Side-chain replacements in a nanobody designed against a tetratricopeptide repeat protein

The target is a tetratricopeptide repeat protein from Clostridium, possibly a single domain of it.

Target sequence: MFEIIERDLEDILKEKIKSCNFAIENIDSLESIKHMDKVYLSRAQFRLTLIKEFNYDDTYEEVLKDVEEALKINPNNLNGQKLKVEVEELLKNS

Starting nanobody, numbered sequentially along the chain: QVQLQESGGGLVQAGGSLRLSCAASGSSISDALAGWYRQAPGKQREFVAISGKFYEIYAGSVKGRFTISRDNAKNTVYLQMNSLEPEDTAVYYCNVIISKKDYWGQGTQVTVSA

This is the structural model for those sequences.
């Protein structure tokens, strides 16, 4: 059994984003997009956290694109709807 | 000026449960990242769980057994620890990130006996 030592939240978020990237890049192989709204939304949330709390150079436009992909797949995703409003405000004020 | 006060640690037998609390003062945690790390003797500090506004992340070793939650009205984050094993023995530290700054509690000891 392997014990993984996780050092801090920044590294965890980066690894989670890599997992999201893999799923998105292989979406055609998965044969189902039923949960892909959650993958896009997760990537958006993790990216937003890195920008806001860890000074990453990703843009709010990139985050918004992920949110919009999630809502395209599932327009009724409540967290996606809320996150869209938040990111649009950040863009307006940036 | 932000202060974190952990509580709820103690001695418990394997298979038991504990609930840790972390009460924050000096700033609201409503929009903060709040969570838990732990450090066993002779080991590096390791991630346990974090709660963001719209997500929760758990270390693989605790997923399914531990649940993070928060009560924004009490400005408090919780860690419900079920099915405890001796390997969960550690000092548990509350961590809060507000406006790019890390805040840490002083830790609460959790000891799980066989």
């Amino acid at each position: 059994m392997f014990e993984i030592i996780e050092r801090d939240l920044e590294d965890i978020l980066k690894e989670k984003i890599k997992s999201c990237n893999f799923a998105i890049e292989n979406i055609d192989s998965l044969e189902s997009i039923k949960h892909m709204d959650k993958v896009y939304l997760s990537r958006a949330q993790f990216r937003l956290t890195l920008i806001k709390e860890f000074n990453y150079d990703d843009t709010y436009e990139e985050v918004l694109k992920d949110v919009e992909e999630a809502l395209k797949i599932n327009p009724n995703n409540l967290n996606g709807q809320k996150l869209k409003v938040e990111v649009e405000e950040l863009l307006k004020n940036s | 000026q932000v202060q974190l006060q952990e509580s709820g640690g103690g001695l418990v037998q394997a298979g038991g449960s504990l609930r840790l609390s972390c009460a924050a003062s000096g700033s609201s945690i409503s929009d903060a990242l709040a969570g838990w790390y732990r450090q066993a003797p002779g080991k590096q500090r390791e991630f346990v769980a974090i709660s963001g506004k719209f997500y929760e992340i758990y270390a693989g070793s605790v997923k399914g057994r531990f649940t993070i939650s928060r009560d924004n009205a009490k400005n408090t984050v919780y860690l419900q620890m079920n099915s405890l094993e001796p390997e969960d023995t550690a000092v548990y530290y509350c961590n809060v990130i507000i406006s790019k700054k890390d805040y840490w509690g002083q830790g609460t000891q959790v000891t799980v006996s066989a």

All structures and changes in binding described here are computed predictions, and none has been measured.

Variant 1. Lys53Leu changes a CDR2 lysine that forms a salt bridge with the target's Glu86. Predicted affinity falls relative to the baseline, the best design so far, which for now is the starting nanobody. No reliable pose emerges, but leucine cannot pair with a carboxylate, so the missing charge is a likely cause.

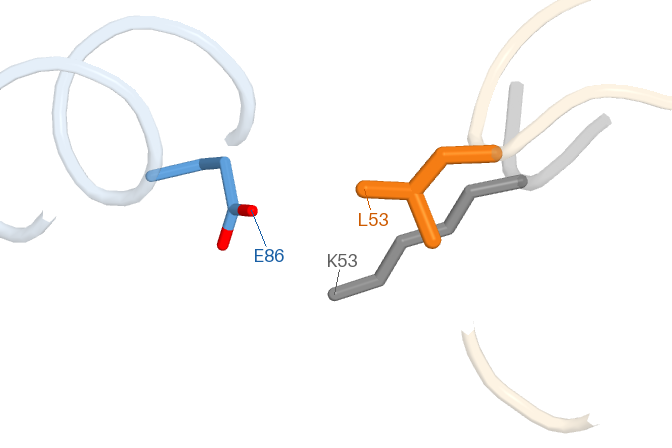
Lys53Leu near the target's Glu86, with the old side chain gray, the new one orange and target residues blue. Only one of the repeated predictions is pictured each time, with dashes for its possible hydrogen bonds; the text follows the consensus of the predictions, so the two can differ.

Variant 2. Glu56Pro alters a CDR2 residue with no consistent target contact. The result is a steep fall in predicted affinity and an uncertain pose. Lost contacts cannot explain this. Proline restricts the backbone and lacks an amide hydrogen, so it may displace the nanobody's neighboring Tyr55 and Ile57, which both touch the target.

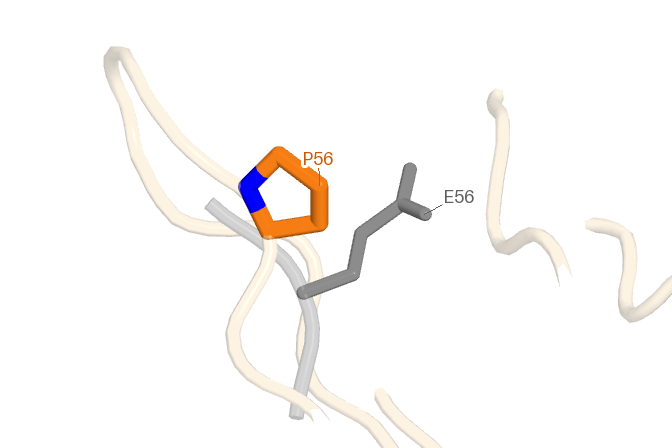
Glu56Pro, with no target residue close enough to be drawn.

Variant 3. Tyr55Asn + Lys100Glu spans two loops. In CDR2, Tyr55 packs against the target's Leu13, Gln45 and Phe46 and hydrogen-bonds to Thr49. In CDR3, Lys100 lies against the target's Glu53 and Asn55 and hydrogen-bonds to both. Predicted affinity falls sharply, and the complex cannot be modelled with confidence. Losing the ring and placing an acid near Glu53 could each hurt, but this variant cannot separate them.

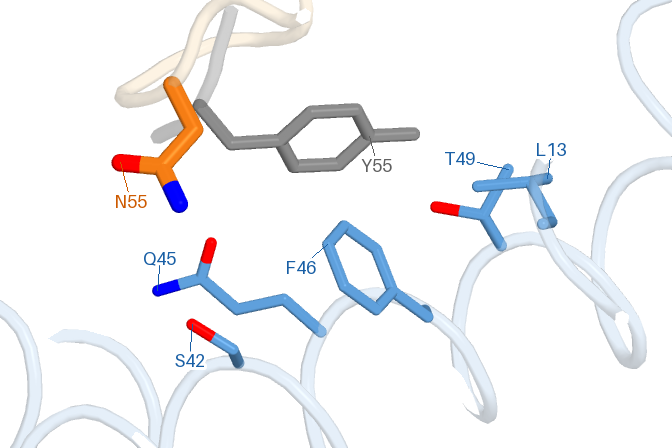
Tyr55Asn, laid onto the baseline pose, near the target's Leu13, Gln45, Phe46 and Thr49.

Variant 4. Tyr55Arg changes only that tyrosine, with its packing on the target's Leu13, Gln45 and Phe46 and its bond to Thr49. Predicted affinity again falls far, leaving no dependable pose. Arginine is large and donates hydrogen bonds, but a flexible, charged chain is probably a poor substitute for an aromatic ring on this partly hydrophobic surface.

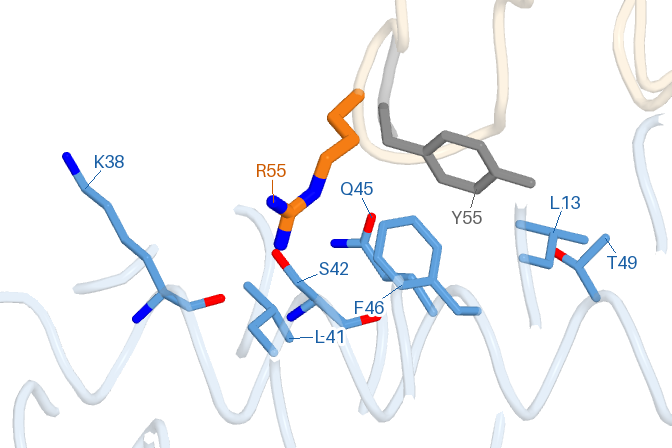
Tyr55Arg, laid onto the baseline pose, among target residues including Leu13, Gln45, Phe46 and Thr49.

Variant 5. Ile98Gln replaces a CDR3 residue that only grazes the target's Glu53. Predicted affinity rises, and this variant becomes the baseline. Glutamine makes equally light contact, while the nanobody's Ile57 stops packing on the target's Phe46. A polar group may suit the acidic surroundings, though the contacts do not account for the gain.

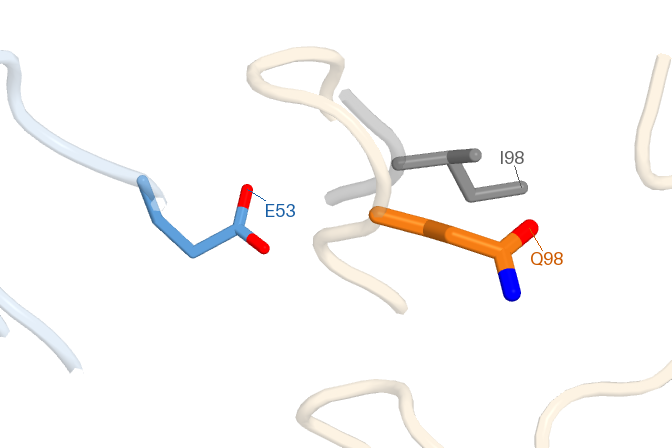
Ile98Gln beside the target's Glu53.

Variant 6. Ile57Tyr enlarges a CDR2 side chain resting on the target's Ile12 and Lys16. A large fall in predicted affinity follows. The tyrosine keeps Lys16 but loses Ile12, and the nanobody's Tyr55 comes away from the target's Leu13. The ring seems too bulky to fit without disturbing nearby packing.

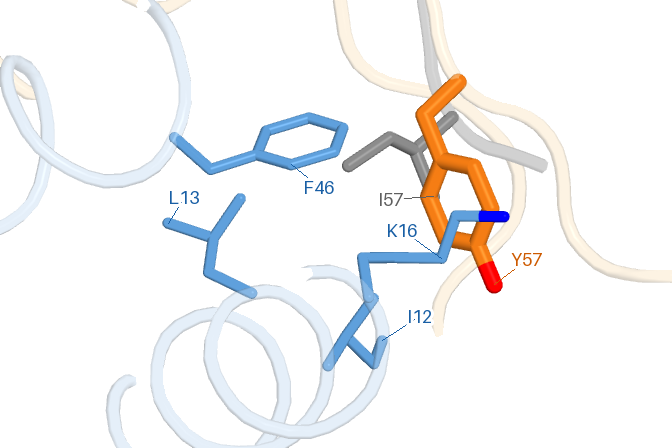
Ile57Tyr near the target's Ile12, Leu13, Lys16 and Phe46.

Variant 7. Ile50Leu swaps isomers at a CDR2 position that packs on the target's Leu9. Predicted affinity falls. Leucine still touches Leu9, and the framework even gains contacts, Tyr37 with the target's Ile5 and Arg45 with its Ile4 and Ile5. These do not explain the fall, although isoleucine's branch close to the backbone may give a better fit.

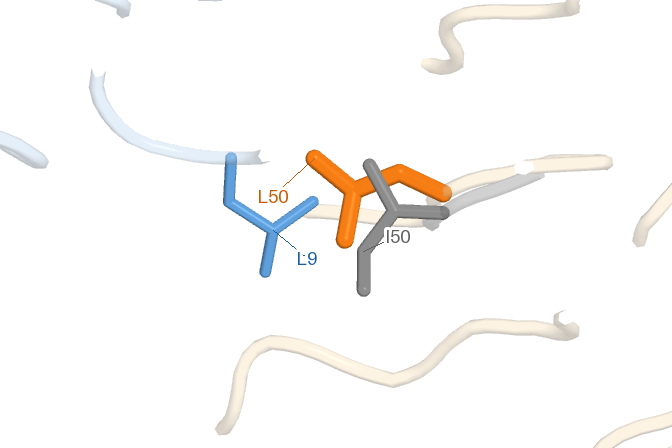
Ile50Leu beside the target's Leu9.

Variant 8. Ile50Leu + Lys53Arg + Tyr55Ser changes the CDR2 residues that meet the target's Leu9, its Glu86 and its patch around Phe46, respectively. Predicted affinity falls heavily, with no trustworthy pose. Ile50Leu is already unfavorable alone, and serine is too small to cover the tyrosine's patch. Arginine preserves the charge at 53, but its own effect cannot be read here.

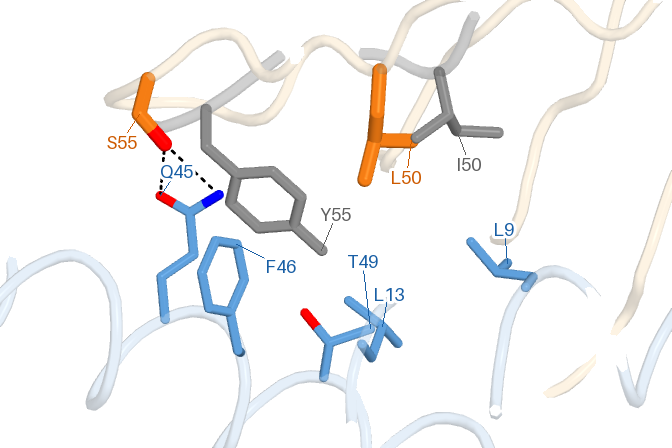
Tyr55Ser and Ile50Leu near the target's Leu9, Leu13, Gln45, Phe46 and Thr49.

Variant 9. Leu33Phe + Ile50His + Tyr55Arg replaces a CDR1 leucine lying on the target's Thr49, along with the CDR2 residues covering its Leu9 and the Phe46 patch. Predicted affinity falls well below the baseline, and the binding geometry is unresolved. Tyr55Arg causes a large fall by itself, so little can be concluded about the other replacements.

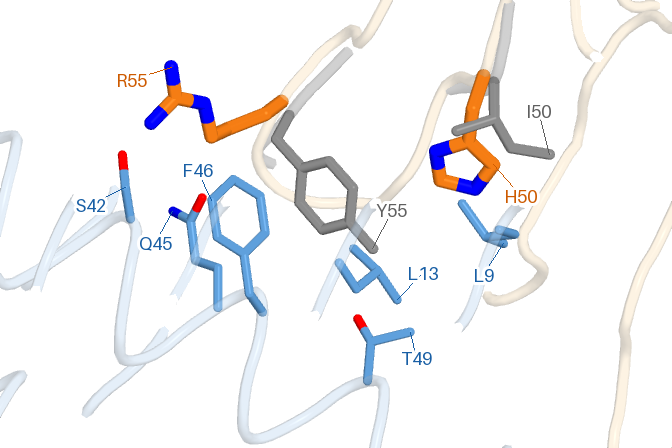
Tyr55Arg and Ile50His, laid onto the baseline pose, near the target's Leu9, Leu13, Phe46 and Thr49.

Variant 10. Gly52Ala + Ser99Asn + Asp102Gln combines CDR2 and CDR3 replacements. Gly52 and Asp102 have no stable target contact, while Ser99 makes a backbone hydrogen bond to the target's Glu53. Predicted affinity rises, so all three enter the baseline. Asn99 keeps that bond, Gln102 brushes the target's Phe54, and Ala52 remains out of contact. The nanobody's Leu33 and Phe54 now reach the target's Glu53 and Glu86, respectively, and its Lys100 bonds to the backbone of the target's Lys52. Stiffening CDR2 or removing an acid near an acidic target might help, but no single replacement can be credited.

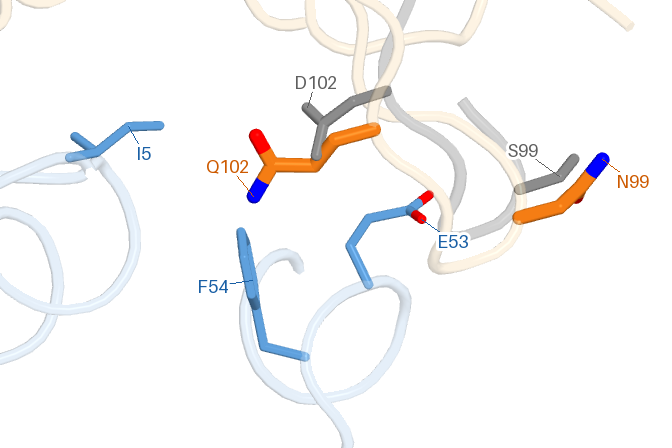
Ser99Asn and Asp102Gln near the target's Ile5, Glu53 and Phe54.

Variant 11. Leu33Asp puts an acid in place of the CDR1 leucine packed against the target's Thr49 and Glu53. The fall in predicted affinity is large, and no pose is convincing. Aspartate probably gives up hydrophobic packing while bringing a negative charge close to Glu53.

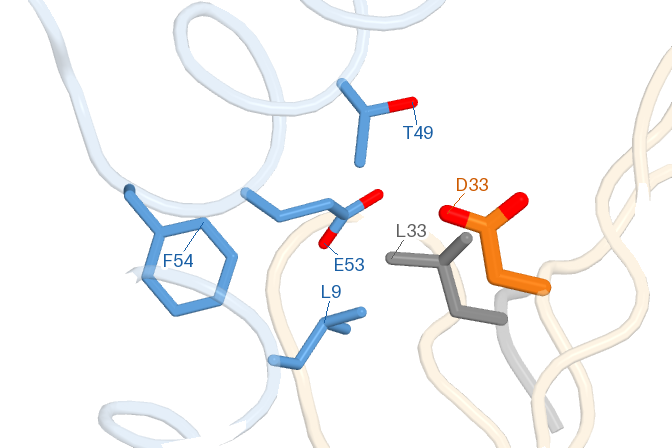
Leu33Asp near the target's Leu9, Thr49, Glu53 and Phe54.

Variant 12. Lys101Arg + Gln102Arg changes adjacent CDR3 residues. Lys101 has no regular target contact, and Gln102 just reaches the target's Phe54. With this pair predicted affinity rises, and both are carried forward. Arg102 forms a salt bridge with the target's Asp8, whereas Arg101 finds no partner. The framework's Tyr37 trades a hydrogen bond to the target's Leu9 backbone for one to Asp8, and the nanobody's Phe54 leaves the target's Glu86. The salt bridge is a plausible source of the gain, though the replacements are tested together.

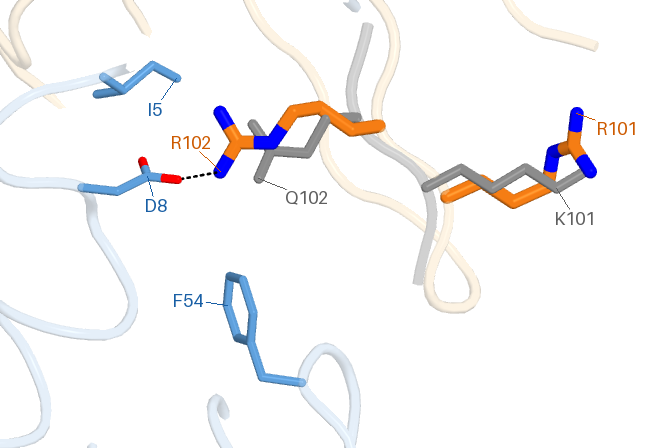
Gln102Arg and Lys101Arg near the target's Ile5, Asp8 and Phe54.

Variant 13. Arg102Gly removes the side chain paired with the target's Asp8. Predicted affinity falls. Glycine makes a backbone hydrogen bond to the target's Glu6, but in the framework Tyr37 loses the target's Asp8 and Arg45 loses its Glu3. Since Arg101 is still present, this suggests that Arg102 itself helps hold the target's acidic N-terminal loop.

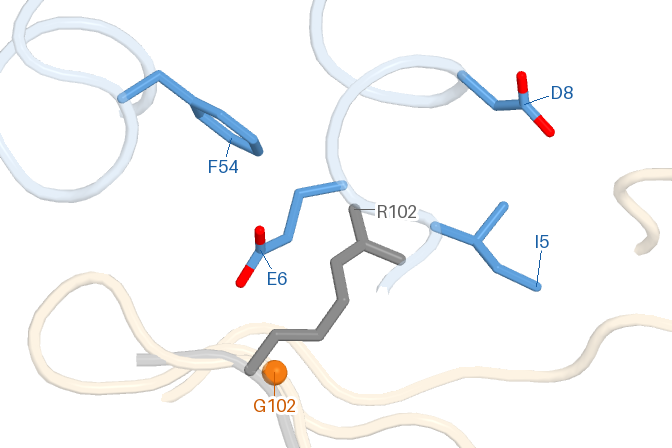
Arg102Gly near the target's Ile5, Glu6, Asp8 and Phe54.

Variant 14. Tyr55Asn + Asn99Lys replaces the CDR2 ring on the target's Leu13, Gln45, Phe46 and Thr49, and the CDR3 residue making a backbone bond to its Glu53. Predicted affinity falls steeply. Lys99 retains that bond, but the new asparagine touches only Gln45, and the nanobody's Lys100 loses its bond to the target's Lys52. New framework contacts with the target's Ile4, Arg7 and Leu9 do not compensate. The missing ring is the likelier cause, in line with earlier variants at 55.

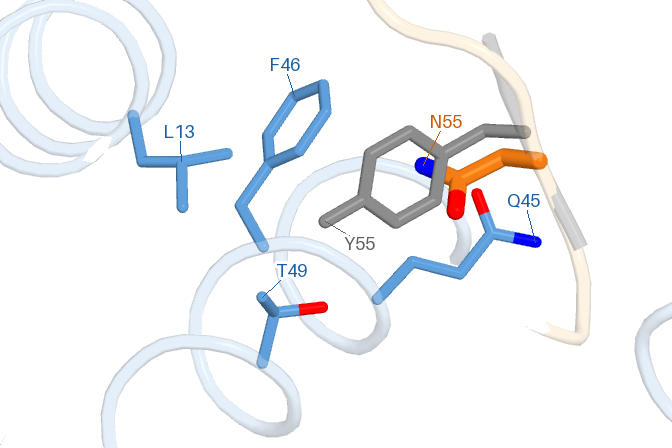
Tyr55Asn near the target's Leu13, Gln45, Phe46 and Thr49.

Variant 15. Phe54Tyr adds a hydroxyl to the CDR2 ring that sits against the target's Gln45, Lys82 and Leu83. Predicted affinity is about unchanged, and the baseline stays. Tyrosine keeps Gln45 and Leu83 and hydrogen-bonds to the target's Glu86, but loses Lys82. The gain and loss may cancel.

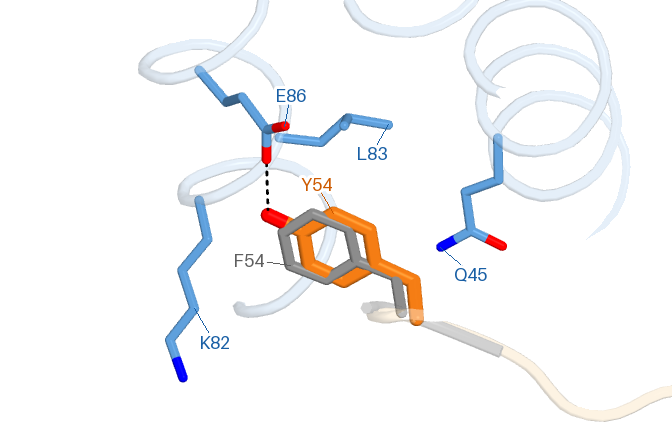
Phe54Tyr among the target's Gln45, Lys82, Leu83 and Glu86.

Variant 16. Asn99Phe places a ring at the CDR3 position with the backbone bond to the target's Glu53. Predicted affinity holds roughly level, so the replacement is not kept. The bond persists, and the framework's Gln44 picks up the target's Ile4. Serine, asparagine, lysine and phenylalanine all support this bond, suggesting that it depends little on the side chain.

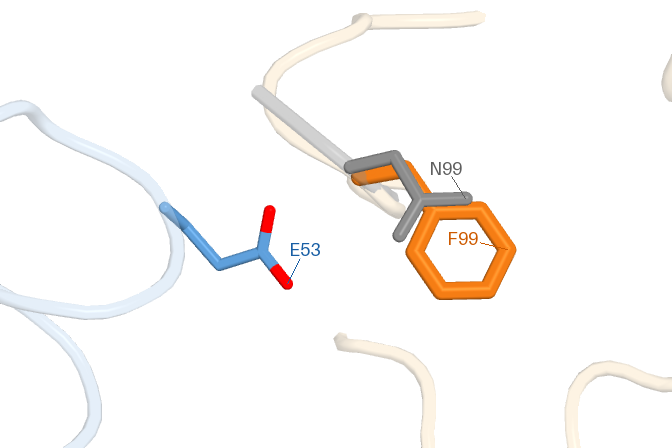
Asn99Phe beside the target's Glu53.

Variant 17. Leu33Ile reshapes the CDR1 side chain on the target's Thr49 and Glu53. There is essentially no change in predicted affinity, and leucine stays. Isoleucine preserves both contacts and also reaches the target's Leu9. Unlike position 50, this site appears to accept either isomer.

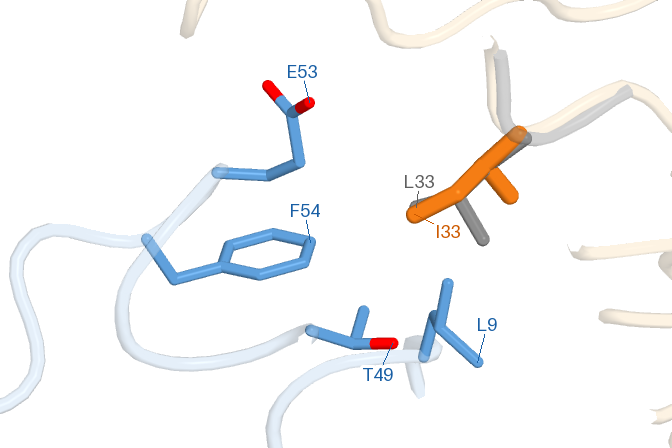
Leu33Ile near the target's Leu9, Thr49, Glu53 and Phe54.

The best design overall is variant 12, which differs from the start by Gly52Ala + Ile98Gln + Ser99Asn + Lys101Arg + Asp102Arg. Its predicted affinity is far higher than the starting nanobody's, and its interface is modelled with confidence.

Final sequence: QVQLQESGGGLVQAGGSLRLSCAASGSSISDALAGWYRQAPGKQREFVAISAKFYEIYAGSVKGRFTISRDNAKNTVYLQMNSLEPEDTAVYYCNVIQNKRRYWGQGTQVTVSA

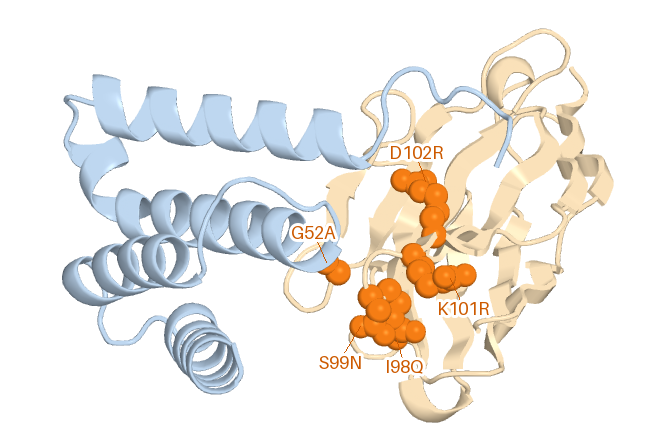
The final complex, with the target pale blue, the nanobody pale orange and side chains that differ from the start shown as orange spheres.

Against the target's helices, the predictions favor closely fitted aromatic and aliphatic side chains. The nanobody's Tyr55 covers the target's Leu13, Gln45 and Phe46 and bonds to Thr49, and every variant lacking it fares much worse. Position 54 takes phenylalanine or tyrosine against the target's Gln45 and Leu83. Isoleucine is preferred at 50, on the target's Leu9, and at 57, by its Lys16. Position 33 takes leucine or isoleucine over the target's Thr49 and Glu53.

Around this packing, the predictions favor positive charges facing acids: Lys53 at the target's Glu86 and Arg102 at its Asp8. Glutamine is preferred to isoleucine at 98, while 99 and 100 supply backbone bonds to the target's Glu53. The framework's Tyr37, Gln39, Arg45 and Trp104 meet the target's N-terminal loop, although none is tested by replacement. The changes to avoid, on these predictions, are an acid at 33, proline at 56, a bulky ring at 57, leucine at 50, loss of either salt bridge, and a small or charged residue in place of Tyr55.